# Mutating a nanobody against a phosphodiesterase

Our target is high affinity cGMP-specific 3',5'-cyclic phosphodiesterase 9A-like isoform X3, from Batoidea.

Here is its sequence, possibly a single domain: MLSCIEYMFHSLGLVNQFNINGITLKRWLLSVQENYRENPFHNFRHSFCVTQTMHGMIQLCELQARLKPIDILILMTSAVCHDLDHPGLNNT

And here is our starting nanobody, numbered sequentially like the target: QVQLQESGGGLVQAGGSLRLSCAASGTSVSRINVGWYRQAPGKQREWVAGIISGGLTAYADFVKGRFTISRDNAKNTVFLQMNSLKPEDTAVYYCNRIEPFYDEDDYPWGKGTQVTVSS

Predicted structure:
Amino acid sequence: MLSCIEYMFHSLGLVNQFNINGITLKRWLLSVQENYRENPFHNFRHSFCVTQTMHGMIQLCELQARLKPIDILILMTSAVCHDLDHPGLNNT
Amino acid sequence: QVQLQESGGGLVQAGGSLRLSCAASGTSVSRINVGWYRQAPGKQREWVAGIISGGLTAYADFVKGRFTISRDNAKNTVFLQMNSLKPEDTAVYYCNRIEPFYDEDDYPWGKGTQVTVSS
């Protein structure tokens, strides 16, 4: 799952466009996965499915031609982290 | 309510360094996305760097490794370390939240902090 998310960020050009260090991206994803393990109400597999759906929608709807590059980055990072707030904090 | 305060600007010679601070209140900086922006006279405000709530960092192309954004959760502050400064880096620097689909003008901007780089 982590390597697939890395490829999604690369395939959208976000790593090059935002000068994201590849080691930092990998460490960030590992930290996110570890935080899901500490929150039993939140499932990293579900977050992966949301992220994969977001990646597909961005490509199918050609959102990179319609949105600012920073909006695309925030959409992807928000999908990865969407249930990672402090334990017991879910925004509806 | 979330508030962000910029500081640390000044006058510096080309090749020099400055560290800007963005102090947050009303939330932990670890829960929000924070960006640094700059506006030179007669130009539109432009994004410089960002740190995502999980700690992922991103930079505009013109930074070219010269700036580093970081976060200190104990001080509730985001920093922008600016090295190898050039006269074209002269601008007022602002920090603000980064939210998708929101224009920069939809969030209150602070006074900013002036950075002046002399040749």

Nothing here has been measured: the structures and all effects on binding are a model's predictions.

## Step 1. Position 52

We begin in the binder's CDR2 with isoleucine 52 to glutamine, and predicted affinity decreases sharply. In the parent, our best design so far, Ile52 rests against the target's helical residues Ile74 and Thr77. The mutant cannot be placed reliably, possibly because a polar amide is costly to bury on this largely nonpolar patch.

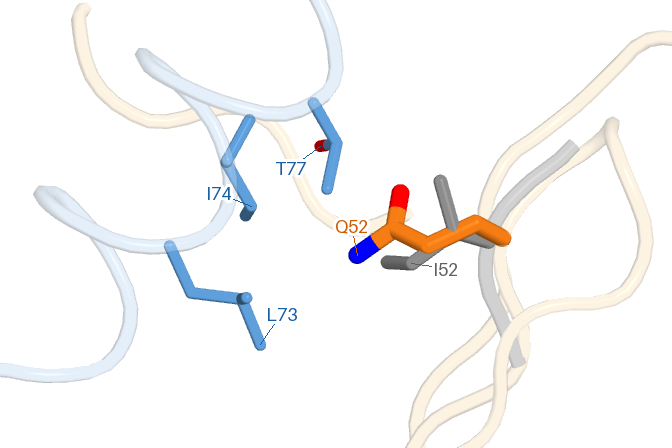
Isoleucine 52 to glutamine near target Leu73, Ile74 and Thr77, with the old side chain gray, the new one orange and target residues blue. These views use one predicted model apiece and draw its polar contacts as dashes; the text follows the consensus of the predictions, so the two can differ.

## Step 2. Position 58

Further along CDR2, we try alanine 58 to tyrosine. The predicted effect is strongly negative. Alanine's methyl group lies against the target's Phe18, and with tyrosine no convincing complex emerges. Pairing two aromatic rings sounds attractive, but there may be no room for a second.

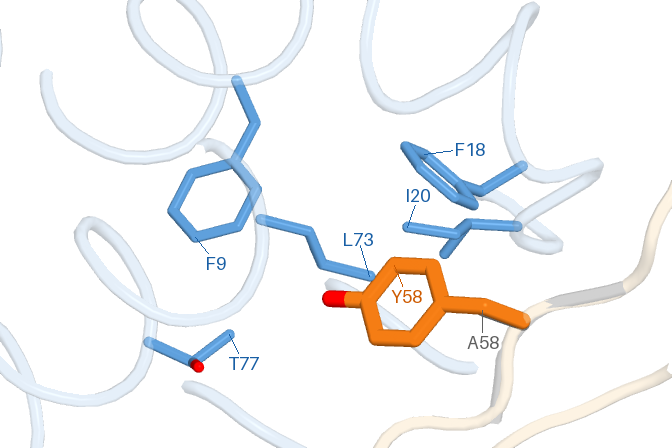
Alanine 58 to tyrosine, overlaid on the parent's pose, with target Phe9, Phe18 and Ile20.

## Step 3. Position 100

In CDR3, mutating proline 100 to tryptophan is expected to reduce affinity. Proline's compact ring sits on the target's Ile74, whereas the mutant's placement is uncertain. Perhaps the bulky indole crowds the helix or reshapes the loop.

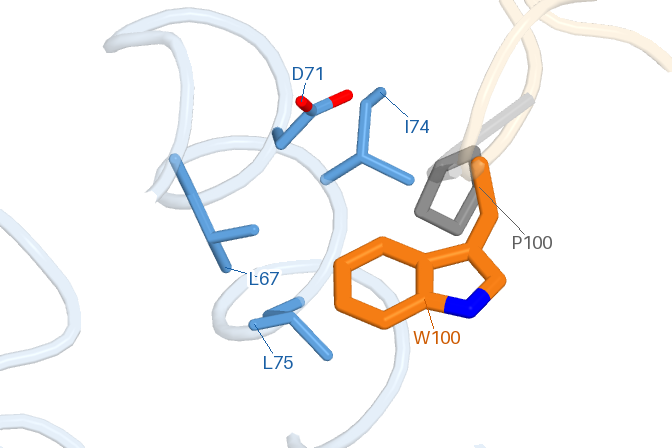
Proline 100 to tryptophan beside target Leu67, Asp71, Ile74 and Leu75.

## Step 4. Position 54

What about glycine 54 to isoleucine, in CDR2? Predicted affinity is lower. The parent's Gly54 hydrogen-bonds through its backbone to the target's Trp28, while the mutant has no well-defined binding mode. Glycine allows backbone angles that a branched residue resists, so isoleucine may strain this turn.

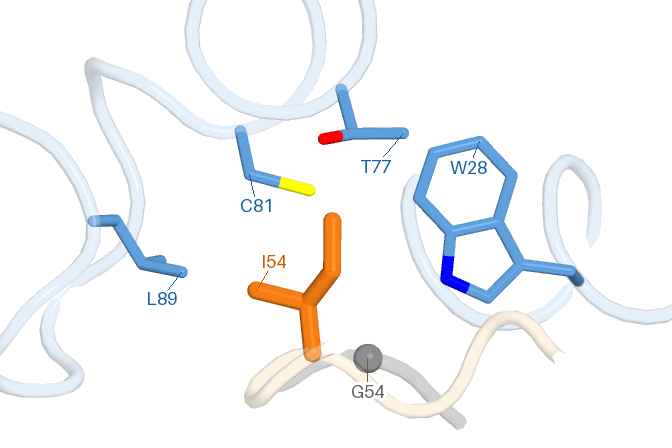
Glycine 54 to isoleucine with target Trp28, Thr77, Cys81 and Leu89.

## Step 5. Positions 59 and 98

Now we combine tyrosine 59 to isoleucine in CDR2 with isoleucine 98 to alanine in CDR3, and predicted affinity decreases. In the parent, the backbone of Tyr59 hydrogen-bonds to the target's Phe18 backbone and to Asn19, while Ile98 covers target Ile70 and Ile74. The mutant's contacts are unclear. Alanine may give up hydrophobic burial, but we cannot separate the two mutations.

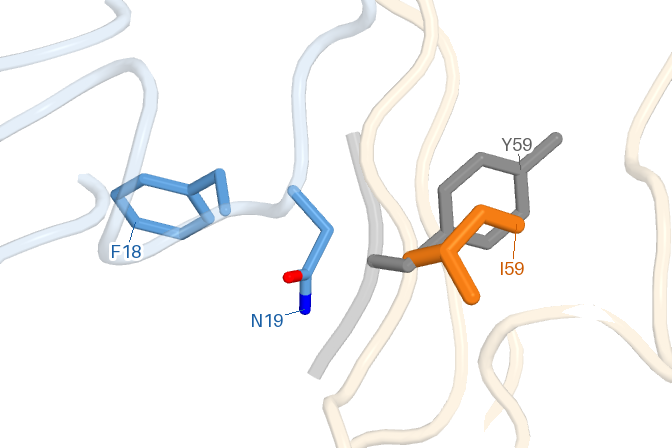
Tyrosine 59 to isoleucine next to target Phe18 and Asn19.

## Step 6. Position 33

Moving to CDR1, we change asparagine 33 to aspartate. Predicted affinity is much lower. Asn33 leans on the target's Ile74, and with aspartate the model cannot settle on an arrangement. The side chains have similar shapes, so the likely cost is a negative charge beside a hydrophobic surface.

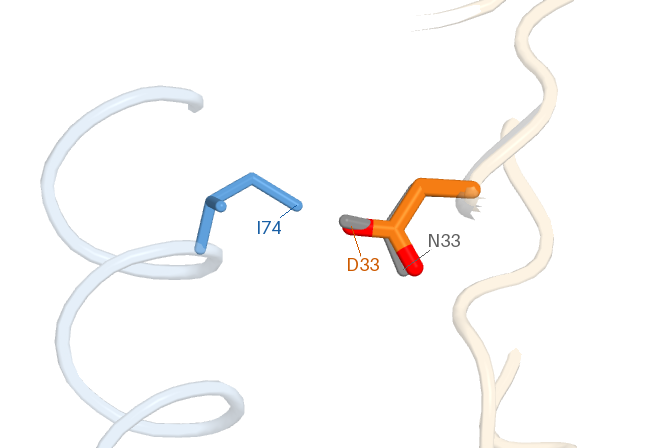
Asparagine 33 to aspartate, superimposed on the parent's pose, beside target Ile74.

## Step 7. Position 33

At the same site, asparagine 33 to serine leaves predicted affinity about the same. Serine loses the contact with target Ile74 and finds no lasting replacement. That contact therefore seems dispensable, which supports charge as aspartate's problem. We keep the parent.

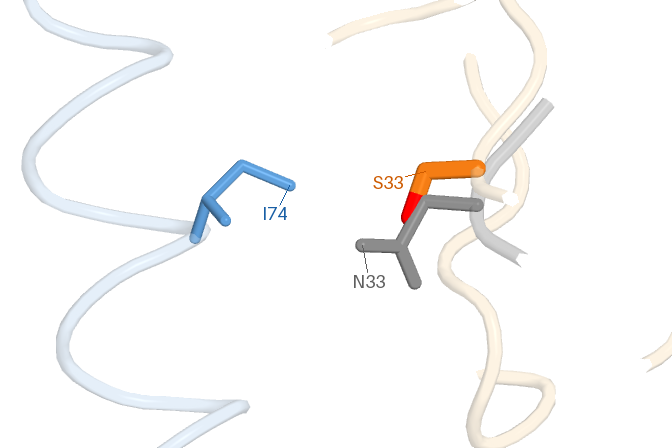
Asparagine 33 to serine near target Ile74.

## Step 8. Position 57

Next comes threonine 57 to histidine in CDR2, and the predicted effect is roughly neutral. Either residue only grazes the target's Ile20 and Thr24, suggesting a peripheral position. Elsewhere, binder Ser30 picks up a contact with target Asn90, without evident benefit. Threonine stays.

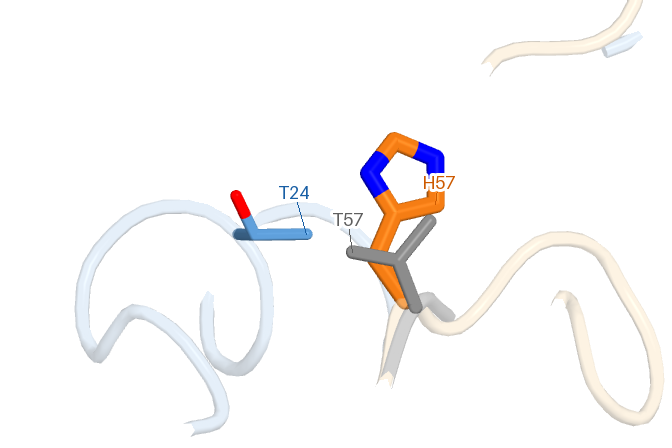
Threonine 57 to histidine beside target Thr24.

## Step 9. Position 101

With phenylalanine 101 to asparagine, in CDR3, predicted affinity is essentially unchanged. The ring lies against the target's Leu67 and Leu75, while asparagine merely brushes Leu67 and Asp71. You might expect a penalty for that lost packing, and the contacts do not explain its absence. Our parent is still the starting design.

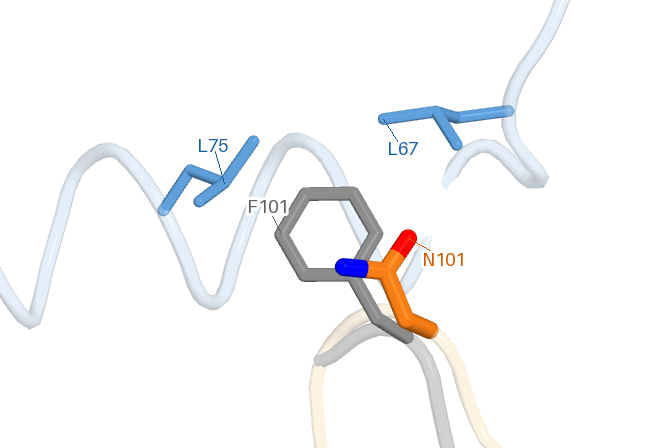
Phenylalanine 101 to asparagine with target Leu67 and Leu75.

## Step 10. Positions 100 and 102

Staying in CDR3, we pair proline 100 to glycine with tyrosine 102 to methionine. Predicted affinity increases. Where proline presses on target Ile74, glycine only skims Asp71 and Ile74, and neither residue at 102 holds a steady contact. The binder also shifts on the target, so a more flexible loop may let it seat better, although neither mutation can take the credit alone. We carry both forward.

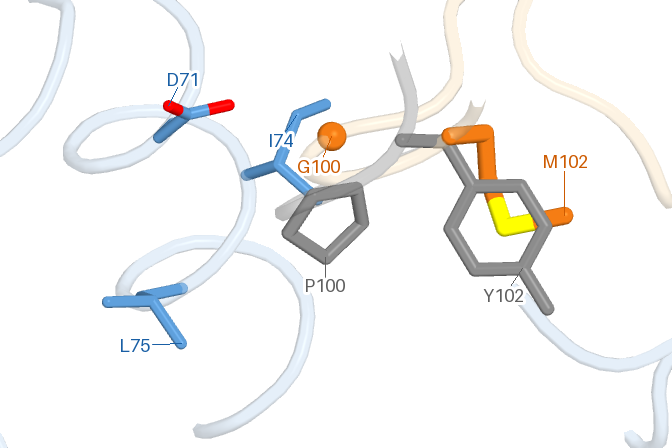
Proline 100 to glycine and tyrosine 102 to methionine, with target Asp71, Ile74 and Leu75.

## Step 11. Position 56

On this new parent, leucine 56 to tyrosine in CDR2 is expected to reduce affinity greatly. Leu56 nestles among the target's Ile20, Leu25 and Trp28, whereas the mutant finds no dependable fit. That hydrophobic hollow probably cannot accommodate a longer, rigid ring with a polar tip.

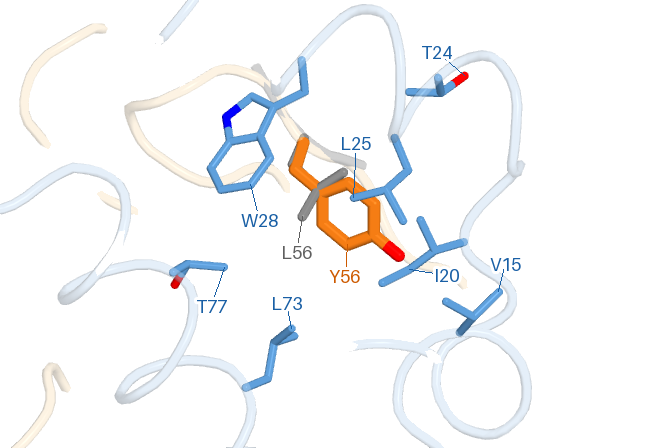
Leucine 56 to tyrosine, laid over the parent's pose, among target Ile20, Thr24, Leu25 and Trp28.

## Step 12. Position 101

We return to CDR3 for phenylalanine 101 to histidine, and the predicted effect is negative. Phe101 now contacts target Asp71 as well as Leu67 and Leu75; with histidine, the complex is poorly defined. Polarity alone is a weak explanation, since asparagine is tolerated in the earlier parent. The altered loop may depend more on phenylalanine.

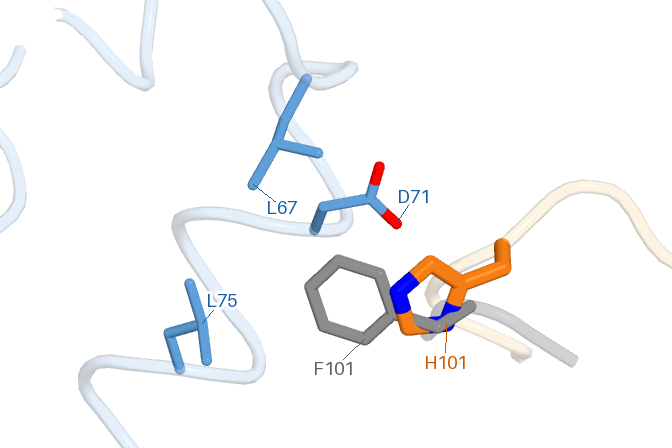
Phenylalanine 101 to histidine near target Leu67, Asp71 and Leu75.

## Step 13. Position 59

When we mutate tyrosine 59 to leucine in CDR2, predicted affinity is lower. The parent's hydrogen bonds to target Phe18 and Asn19 use backbone atoms that leucine also has, yet the mutant's position becomes doubtful. Tyrosine's side chain may help hold that backbone in place.

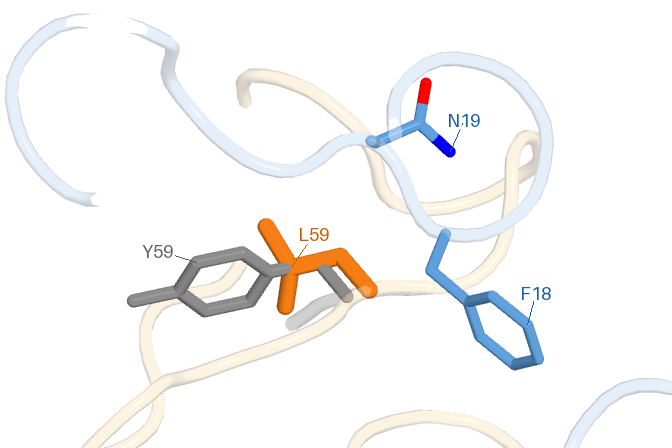
Tyrosine 59 to leucine beside target Phe18 and Asn19.

## Step 14. Position 53

Also in CDR2, serine 53 to isoleucine is expected to enhance affinity. Serine has only glancing contact with the target's Trp28 and Asp85, whereas Ile53 makes a backbone hydrogen bond to Trp28. The branched side chain may act indirectly, favoring a loop shape that presents the backbone. This becomes our parent.

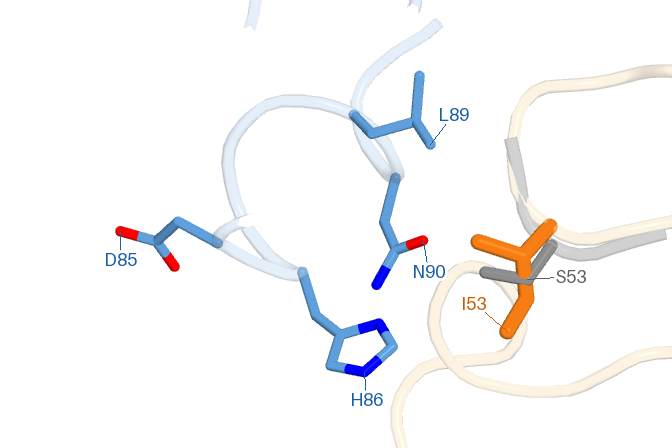
Serine 53 to isoleucine with target Asp85, His86, Leu89 and Asn90.

## Step 15. Positions 54 and 59

Now take glycine 54 to serine together with tyrosine 59 to arginine, both in CDR2. Predicted affinity decreases steeply. In this parent Gly54 only just reaches target Trp28, while Tyr59 retains its bonds to target Phe18 and Asn19. The mutant gives no trustworthy contacts to compare. A stiffer turn, the lost ring or the added charge could each contribute.

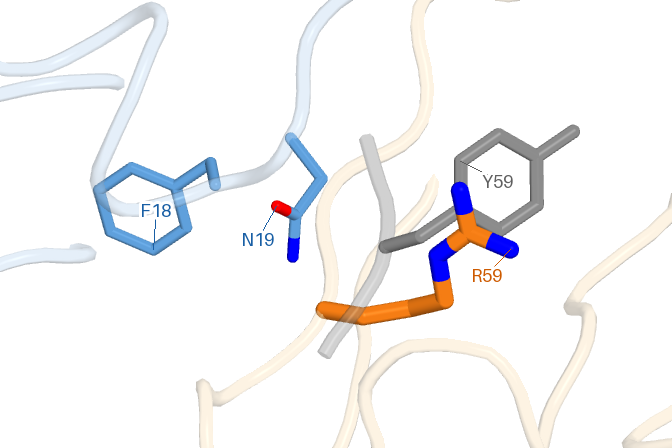
Tyrosine 59 to arginine near target Phe18 and Asn19.

## Step 16. Position 98

For isoleucine 98 to leucine, in CDR3, the predicted effect is positive. Both isomers cover the target's Ile70 and Ile74, and binder Ala58 actually loses its contact with target Phe18. The contacts do not account for the gain, though leucine's different branching may suit the helix better. We carry Leu98 forward.

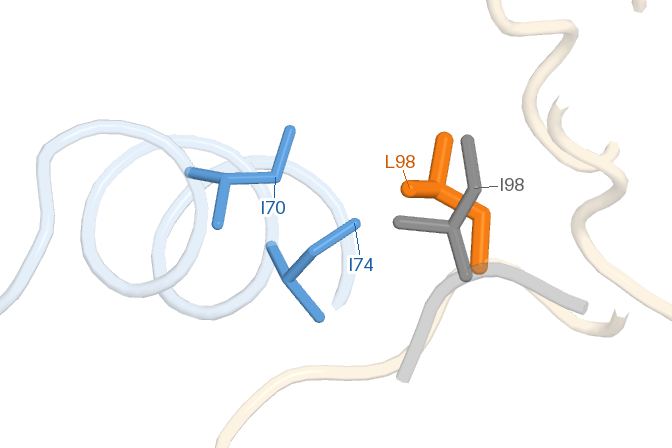
Isoleucine 98 to leucine against target Ile70 and Ile74.

## Step 17. Position 59

Back in CDR2, we try tyrosine 59 to proline, and predicted affinity is far lower. The bond to target Asn19 survives, but the backbone pairing with Phe18 disappears, consistent with proline's missing amide hydrogen. That probably adds to the cost of removing tyrosine.

The changes spread, too. Binder Leu56 loses target Ile20 and Thr24, and binder Phe101 loses a backbone hydrogen bond to target Asp71. New contacts from binder Trp47, Ile53 and Ala58 to target Ile70, Leu89 and Phe18, respectively, do not compensate.

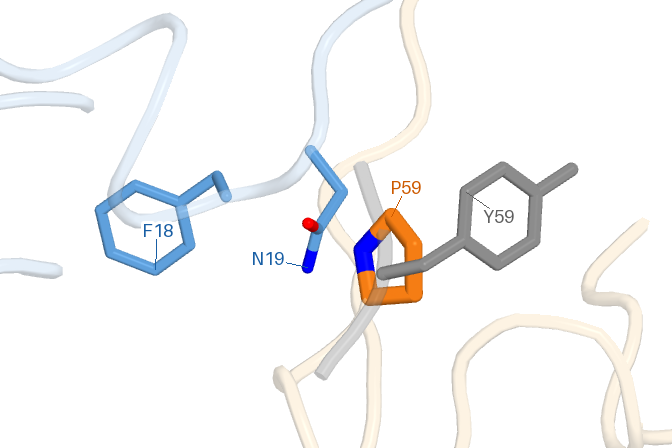
Tyrosine 59 to proline with target Phe18 and Asn19.

## Step 18. Positions 53 and 59

Together, isoleucine 53 to phenylalanine and tyrosine 59 to tryptophan are expected to reduce affinity. Both CDR2 positions keep their backbone hydrogen bonds. Phe53 adds packing against target Cys81 and His86, Trp59 adds it against target Asn19, and Ala58 regains target Phe18. However, binder Leu56 loses target Ile20. The larger rings may unseat the loop, though we cannot say which is responsible.

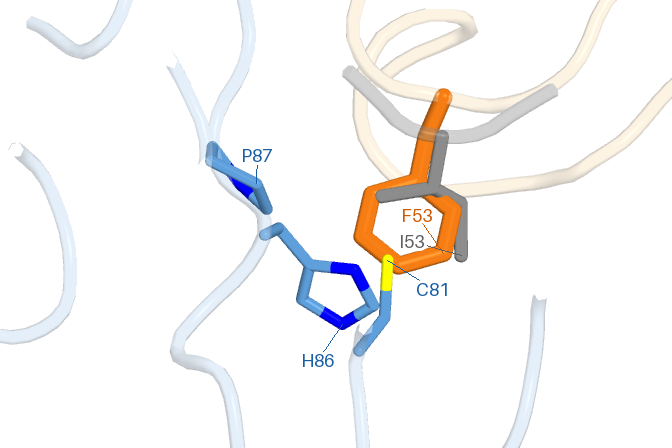
Isoleucine 53 to phenylalanine beside target Cys81, His86 and Pro87.

## Step 19. Position 52

With isoleucine 52 to leucine in CDR2, predicted affinity decreases. Ile52 now rests on target Thr77, and leucine keeps that contact while adding Leu73, so the contacts offer no obvious cause. Like glutamine, leucine lacks isoleucine's branch next to the backbone, which suggests that shape matters here. We keep isoleucine.

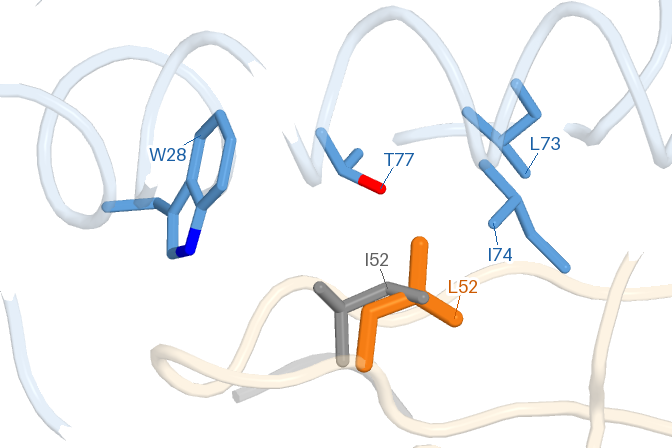
Isoleucine 52 to leucine among target Trp28, Leu73, Ile74 and Thr77.

## What this target wants from a binder

Our best design comes from step 16 and combines serine 53 to isoleucine, isoleucine 98 to leucine, proline 100 to glycine and tyrosine 102 to methionine. Its predicted affinity is much higher than the starting design's, and its interface is modelled with moderate confidence.

Here is its sequence: QVQLQESGGGLVQAGGSLRLSCAASGTSVSRINVGWYRQAPGKQREWVAGIIIGGLTAYADFVKGRFTISRDNAKNTVFLQMNSLKPEDTAVYYCNRLEGFMDEDDYPWGKGTQVTVSS

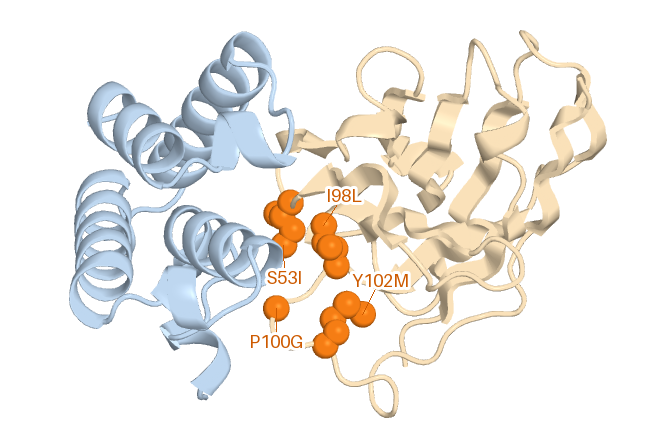
The whole final complex, with the target pale blue, the binder pale orange and side chains that differ from the start as orange spheres.

The predictions favor aliphatic side chains of the appropriate shape on the target's hydrophobic surface: Ile52 on target Thr77, Leu56 among target Ile20, Thr24, Leu25 and Trp28, and Leu98 on target Ile70 and Ile74. In a CDR3 carrying Gly100 and Met102 together, they favor keeping Phe101 against target Leu67, Asp71 and Leu75.

They also favor preserving the backbone hydrogen bonds from Ile53 to target Trp28, from Tyr59 to target Phe18 and Asn19, and from Phe101 to target Asp71. The binder's framework contributes Trp47 against target Phe18 and Asp61 bonded to target Asn19, although we never vary either.

Finally, the predictions argue against large rings at binder positions 56, 58 and 100, a negative charge at 33, and replacing Ile52, Gly54 or Tyr59. On this target, extra contacts alone do not promise higher predicted affinity; side-chain fit and backbone placement appear to matter more.